The target is a bacterial DUF2283 domain-containing protein.

Target sequence: MMKVRYNREADIATLELNSKKIDHAQEAQNIIIHFSKDDEPVLLEILNASEFLTGITKATIRSTKEKAVKL

Starting nanobody, numbered sequentially along the chain: QVQLQESGGGLVQPGGSLRLSCAASGLTFDSYNFGWFRQAPGKEREFVAMILWVNDETDYADSVKGRFTISRDNGKNTVYLQMDSLKPEDTAVYYCAASASIAGGLKRPSDYDSWGQGTQVTVSS

Structure prediction before any mutation:
């Protein structure tokens, strides 16, 4: 069962994709994807989540078509 | 604002046991990861054990596997380190640490955001 959490104190959103053991991670800017030993995604962490989600929200409000929005 | 308070340290004979406690406040306890580190005089702070908020997944330094157990009680906002079969080389100040993120793997002191003041464990005849 997929779970979404937000830690307001740290401004981190997490998306728990499954219950497998975390083995390694890949980071891209403010996003960290944690993988099992067999390279299945287990957990997604979004750092500075409020800023990230604000950007997504601006894109959905300001565009009526699928088009990139400058932030 | 996050505060960690260790307790339970003391003097114990080789082969003995101690249970350390780390009371946490100023945080949403079950959204944090915790670790225990230790530092002997003249040495760098070294990883002992950690517990993740996700599924209470744990890991240990090789030197303590099978002897030490980390656990948490979300009802008491407390992390424990049960230390069995203690050896003189376990003598150190033990520190509790907390982090909201798993970034970096949580086995280095720099991976943690908050620290307690430490509790002394001395294993001696």
């Amino acid at each position: 069962m997929m779970k979404v959490r937000y830690n307001r104190e740290a401004d981190i959103a997490t998306l728990e994709l499954n219950s497998k053991k975390i083995d390694h991670a890949q980071e891209a800017q403010n996003i960290i994807i944690h993988f099992s030993k067999d390279d299945e995604p287990v957990l997604l962490e979004i750092l500075n989540a409020s800023e990230f989600l604000t950007g997504i929200t601006k894109a959905t409000i300001r565009s009526t078509k699928e088009k990139a929005v400058k932030l | 604002q996050v505060q960690l308070q260790e307790s339970g340290g003391g003097l114990v004979q080789p082969g003995g046991s101690l249970r350390l406690s780390c009371a946490a406040s100023g945080l949403t306890f079950d959204s944090y990861n915790f670790g225990w580190f230790r530092q002997a005089p003249g040495k760098e702070r070294e990883f002992v054990a950690m517990i993740l908020w996700v599924n209470d997944e744990t890991d240990y330094a090789d030197s303590v596997k099978g002897r030490f157990t980390i656990s948490r009680d979300n009802g008491k906002n407390t992390v424990y380190l049960q230390m069995d079969s203690l050896k003189p080389e376990d003598t150190a100040v033990y520190y509790c640490a907390a982090s909201a993120s798993i970034a970096g793997g949580l086995k280095r002191p720099s991976d943690y955001d908050s620290w307690g003041q430490g509790t002394q464990v001395t294993v001696s005849s």

All structures and outcomes here are computed predictions, with nothing measured in a laboratory.

## Candidate 1

Q: What happens when the binder's CDR3 takes Ala100 to Leu and Ile102 to Tyr?

A: The modelled interface deteriorates sharply, with no reliable pose. Ala100 sits just within reach of the target's Asn7, Ala10, Ile12 and Glu45, while Ile102 rests against target His34 and Glu45. Either larger side chain might crowd the site. The starting design remains the baseline.

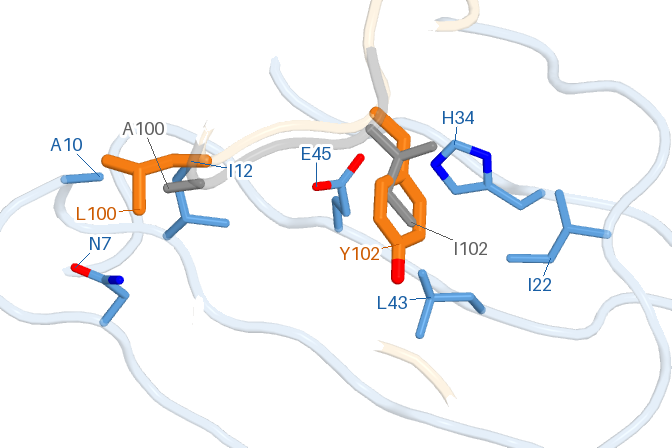
Ala100 to Leu and Ile102 to Tyr near target Ile12, His34 and Glu45, with old side chains gray, new ones orange and target residues blue. In every panel, a dashed line is a polar contact in that particular model; the text follows the consensus of the predictions, so the two can differ.

## Candidate 2

Q: How does Ser31 to Asp, in the binder's CDR1, fare?

A: It is predicted to improve binding. Serine only grazes target Arg5 and Asn7, whereas aspartate forms a salt bridge with Arg5 and packs against Asn7. The complementary charge probably explains the gain, and Asp31 joins the baseline.

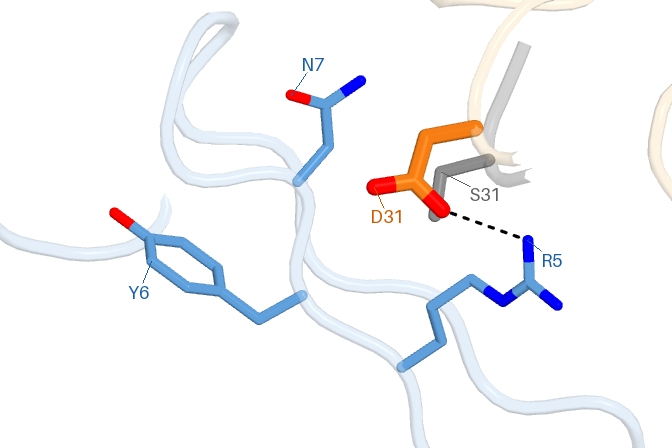
Ser31 to Asp beside target Arg5, Tyr6 and Asn7.

## Candidate 3

Q: What follows from Leu52 to Ala in the binder's CDR2?

A: The candidate comes out far behind in the prediction and is dropped. Leu52 merely brushes target Ile22, yet alanine leaves no dependable pose. So light a contact hardly explains this; leucine may help shape the loop.

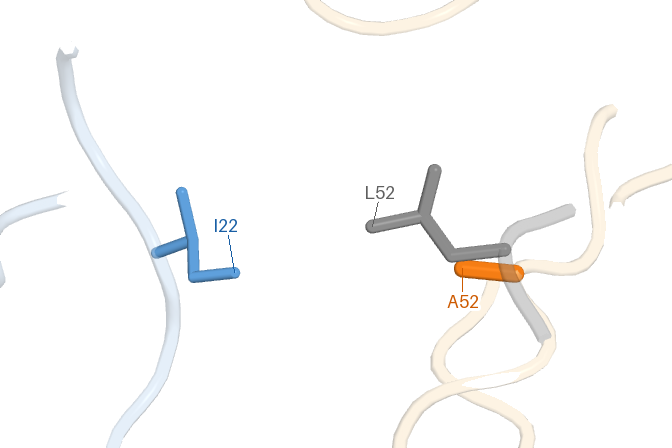
Leu52 to Ala near target Ile22.

## Candidate 4

Q: What is the effect of the binder's Asp31 to Ala with Ser101 to Thr in CDR3?

A: The pair is predicted to be deleterious, so the baseline stands. Ala31 loses the salt bridge to target Arg5 and scarcely reaches Asn7. Thr101 keeps serine's hydrogen bond to target Glu45, making the lost charge the likelier cause.

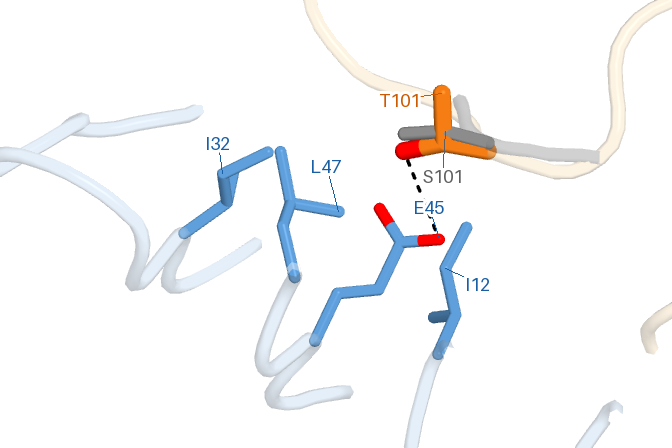
Ser101 to Thr among target Ile12, Ile32, Glu45 and Leu47.

## Candidate 5

Q: How does the binder respond to Leu52 to Arg?

A: Predicted binding is severely impaired, and Leu52 stays. No trustworthy pose emerges with arginine replacing the leucine near target Ile22. Since a small residue and a long charged one both fare badly, a medium hydrophobic side chain seems to matter.

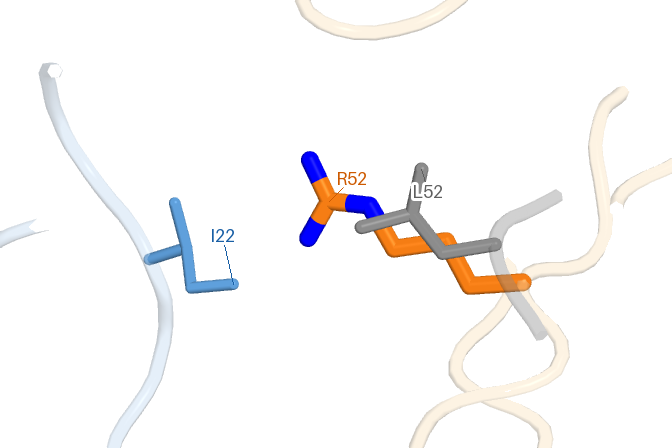
Leu52 to Arg near target Ile22.

## Candidate 6

Q: What do Tyr32 to Lys in the binder's CDR1 and Trp53 to Asn in CDR2 do?

A: They are expected to reduce affinity greatly and are discarded. In the baseline, Tyr32 hydrogen-bonds to target Glu9, and Trp53 lies across target Arg5, Thr14 and Glu16. Without both aromatics the model finds no convincing pose, though neither loss can be singled out.

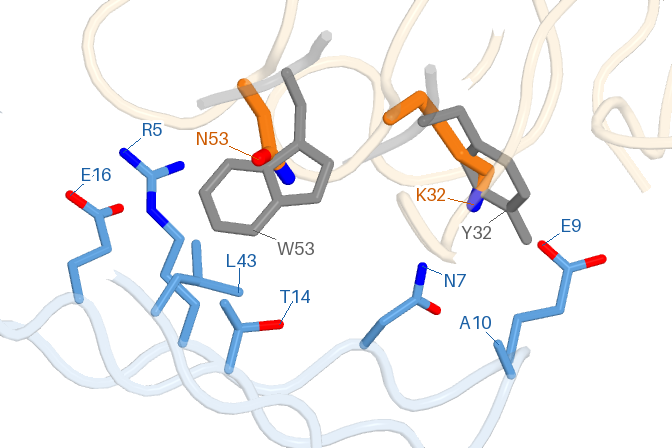
Tyr32 to Lys and Trp53 to Asn facing target Arg5, Glu9, Thr14 and Glu16.

## Candidate 7

Q: What comes of the binder's Asp31 to Thr?

A: The modelled interface deteriorates badly, leaving the pose uncertain, and Asp31 is kept. Neutral threonine cannot form the salt bridge to target Arg5. Neither can serine or alanine, so threonine's branched shape may add to the damage.

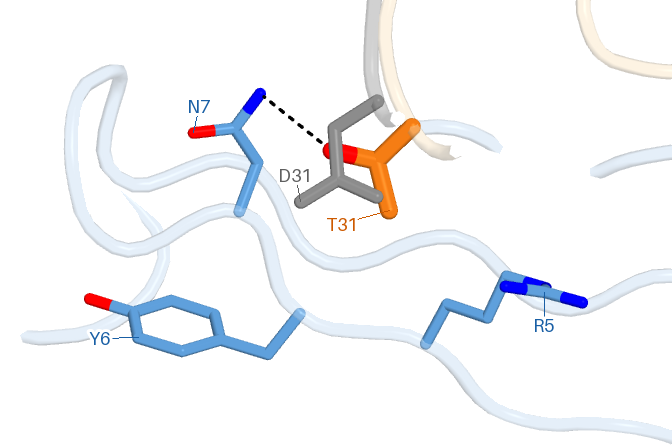
Asp31 to Thr beside target Arg5, Tyr6 and Asn7.

## Candidate 8

Q: How does Leu27 to Gly, in the binder's CDR1, turn out?

A: It is predicted to be strongly deleterious and is set aside. Leu27 has only marginal contact with target Glu9, which does not explain why no reliable pose remains. Flexible glycine may loosen the loop, where neighbouring Thr28 hydrogen-bonds to Glu9.

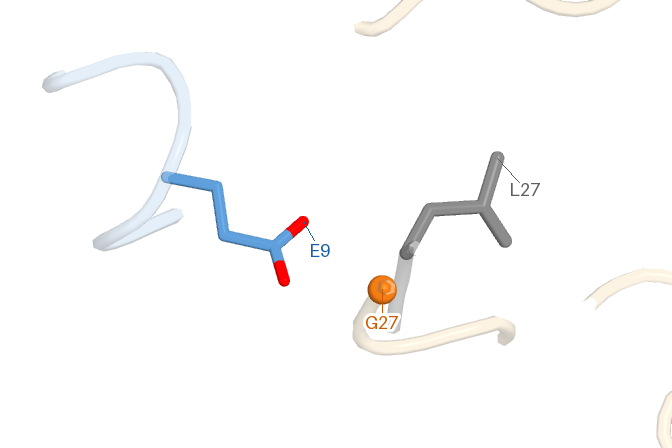
Leu27 to Gly near target Glu9.

## Candidate 9

Q: What does Ser101 to Gly do in the binder's CDR3?

A: This mutation falls far behind in the prediction, and the baseline holds. Glycine lacks the hydroxyl that serine offers target Glu45, and no dependable pose is found. Added backbone flexibility could also contribute.

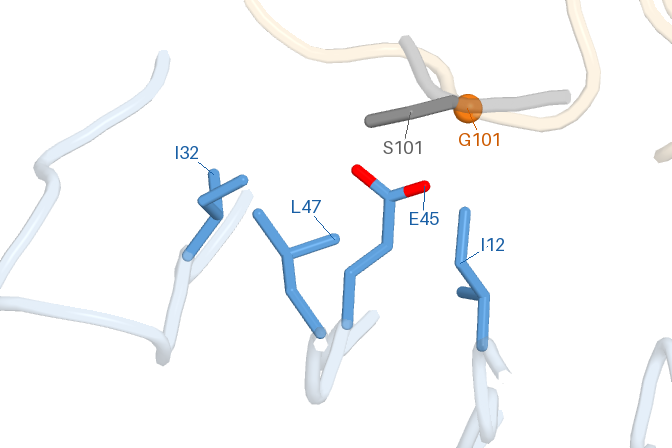
Ser101 to Gly among target Ile12, Ile32, Glu45 and Leu47.

## Candidate 10

Q: What is the outcome of the binder's Asp31 to Glu?

A: Affinity is expected to fall, so aspartate stays. Glu31 still packs against target Asn7 but forms no salt bridge with Arg5, and binder Asp30 loses its backbone hydrogen bond to that arginine. The extra methylene apparently misplaces the charge.

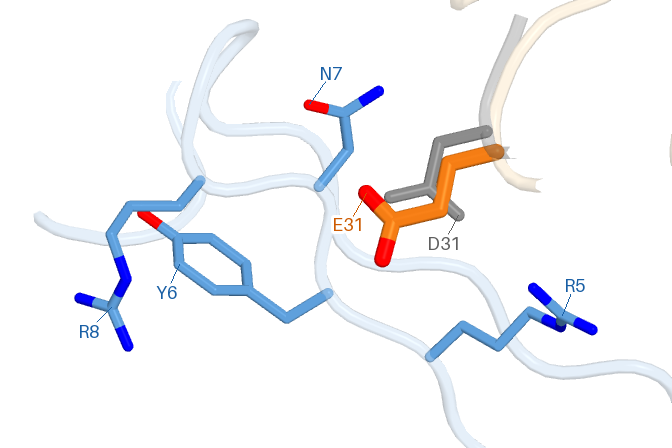
Asp31 to Glu beside target Arg5, Tyr6, Asn7 and Arg8.

## Candidate 11

Q: How does the binder fare with Glu57 to Gln in CDR2 plus Ser101 to Thr?

A: The modelled interface improves greatly, and both mutations enter the baseline. Gln57 keeps glutamate's packing against target Lys21 and its hydrogen bond to the Ile22 backbone, and adds packing against Ile22. Thr101 still bonds to target Glu45. A neutral amide may suit hydrophobic Ile22 better, but neither mutation is tested alone, and these small contact changes explain little of so large a gain.

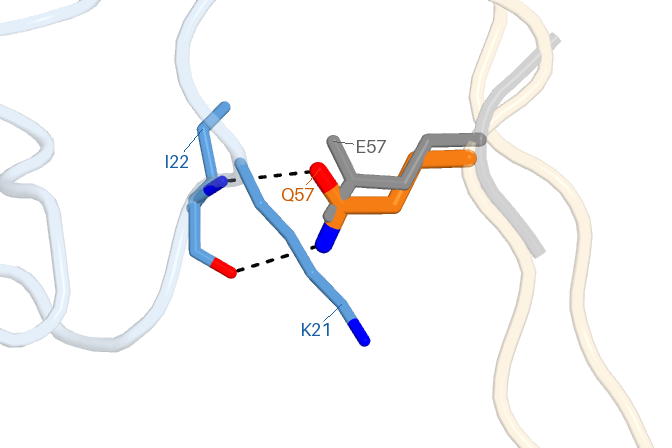
Glu57 to Gln beside target Lys21 and Ile22.

## Candidate 12

Q: What results from Asn55 to Gly in the binder's CDR2 with Ala103 to Arg in CDR3?

A: The pair comes out ahead in the prediction and is carried forward. Gly55 gives up a hydrogen bond to the backbone of target Ser19 and makes no lasting contact. Where Ala103 only skims target Glu27, Ile32 and Glu45, arginine forms a salt bridge with Glu27 and packs against Ile32 and Leu47. Its long chain and charged tip plausibly suit this mixed patch, though glycine may contribute too.

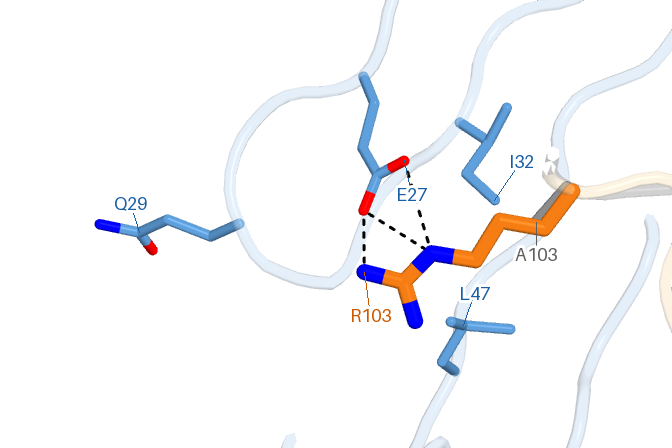
Ala103 to Arg among target Glu27, Gln29, Ile32 and Leu47.

## Candidate 13

Q: What about the binder's Asp30 to Glu, in CDR1, with Arg103 to Asn?

A: Together they are predicted to impair binding and are not adopted. Glu30 preserves the backbone hydrogen bond to target Arg5. Asn103 retains packing only against target Ile32, losing Leu47 and the Glu27 salt bridge. Binder Thr101 also trades its bond to Glu45 for contact with Ile12. The shorter, uncharged residue at 103 is the likelier cause.

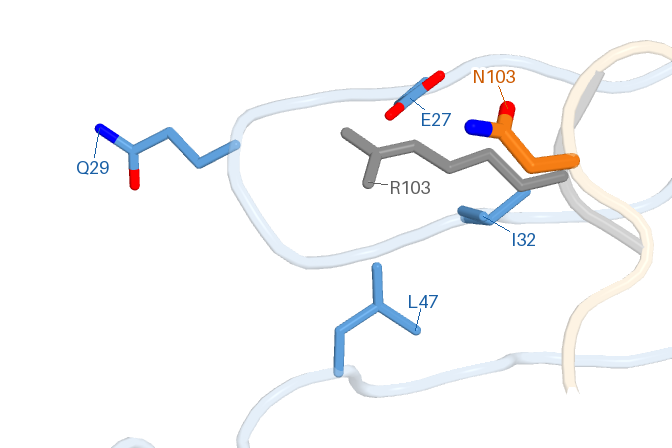
Arg103 to Asn among target Glu27, Gln29, Ile32 and Leu47.

## Candidate 14

Q: How do the binder's Asp31 to Tyr and Gln57 to Trp perform?

A: They land far behind in the prediction, leaving the baseline unchanged. Tyr31 packs against target Tyr6 and Asn7 but forfeits the Arg5 salt bridge, and binder Asp30 loses its bond to Arg5. Trp57 keeps target Lys21 but loses both packing and hydrogen bond at Ile22. Bulky rings appear to be poor substitutes for these polar contacts.

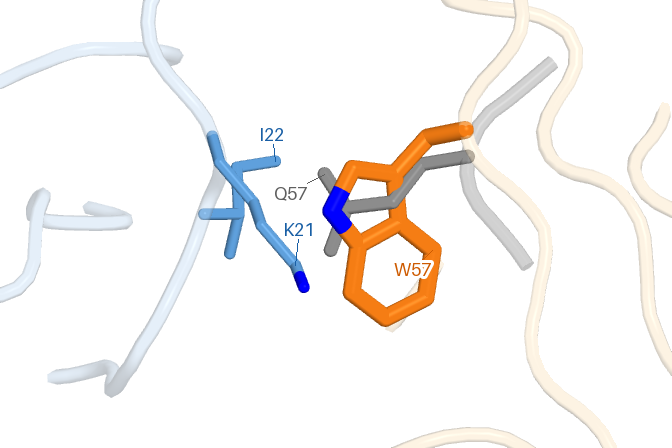
Gln57 to Trp beside target Lys21 and Ile22.

## Candidate 15

Q: What happens with Thr101 to Leu and Ile102 to Leu in the binder's CDR3?

A: A large drop in affinity is expected, and neither is kept. Leu101 packs against target Ile12, Ile32, Glu45 and Leu47 but loses the hydrogen bond to Glu45. Leu102 keeps its backbone bond to Glu45 and adds one to His34, while its packing shifts from Glu45 to Ile22. Binder Arg103 loses packing against Glu27 and Leu47. The added hydrophobic contact seemingly cannot offset these losses.

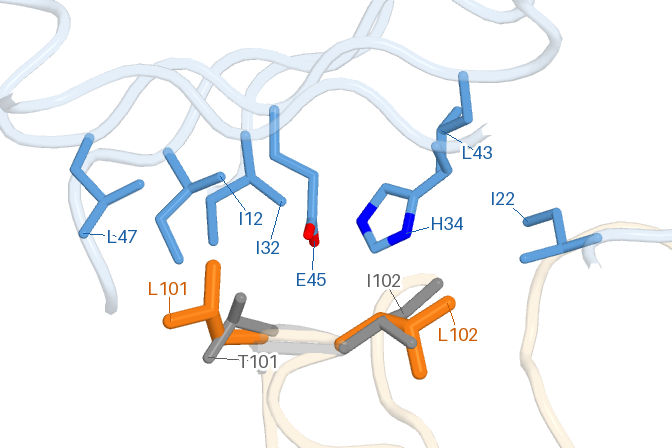
Thr101 to Leu and Ile102 to Leu near target Ile12, Ile22, His34 and Glu45.

## Candidate 16

Q: What is the effect of the binder's Tyr32 to Asn with Trp53 to Glu?

A: The modelled interface deteriorates markedly, and both are discarded. Asn32 loses the hydrogen bond to target Glu9 and only grazes Asn7. Glu53 forms a salt bridge with target Arg5 but sacrifices tryptophan's broad packing and brings negative charge close to Glu16. Binder Asp30 also loses its bond to Arg5. Repulsion and lost contacts probably outweigh the new salt bridge.

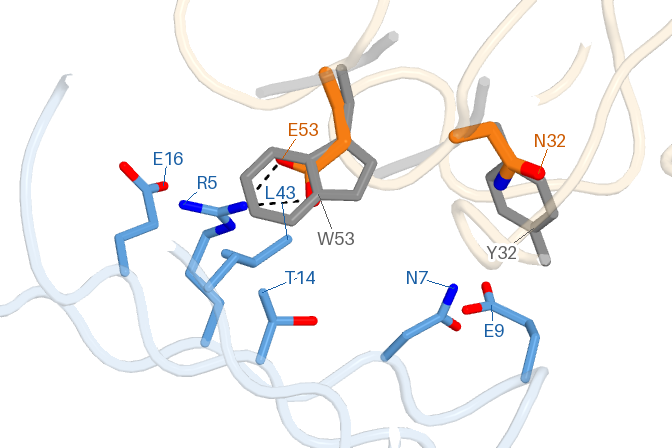
Tyr32 to Asn and Trp53 to Glu facing target Arg5, Glu9, Thr14 and Glu16.

## What the predictions favor

Candidate 12 is the best design, with a confidently modelled interface and predicted binding far better than the start. It carries Ser31 to Asp, Asn55 to Gly, Glu57 to Gln, Ser101 to Thr and Ala103 to Arg.

Final sequence: QVQLQESGGGLVQPGGSLRLSCAASGLTFDDYNFGWFRQAPGKEREFVAMILWVGDQTDYADSVKGRFTISRDNGKNTVYLQMDSLKPEDTAVYYCAASATIRGGLKRPSDYDSWGQGTQVTVSS

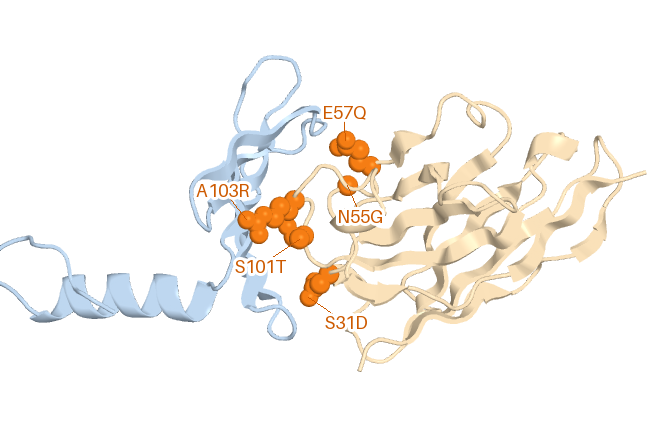
The final complex, with the target pale blue, the binder pale orange and side chains that differ from the start as orange spheres.

In the binder's CDR1, the predictions favor a short acidic side chain at 31 for target Arg5, with Thr28 and Tyr32 hydrogen-bonding to target Glu9. In CDR2, they favor a broad aromatic at 53 over target Arg5, Thr14, Glu16 and Leu43, and a neutral amide at 57 beside Ile22. In CDR3, they favor a small hydroxyl side chain at 101 for target Glu45, isoleucine at 102 against His34, and a long positive residue at 103 reaching Glu27. Evidence at these positions, apart from 31 and 101, comes from paired mutations or contacts alone.

The predictions argue against replacing binder Leu27 or Leu52 despite their light contacts, lengthening or neutralizing Asp31, and putting glycine at 101. More tentatively, they disfavor negative charge near target Glu16 and extra bulk at binder positions 57 and 100 to 102.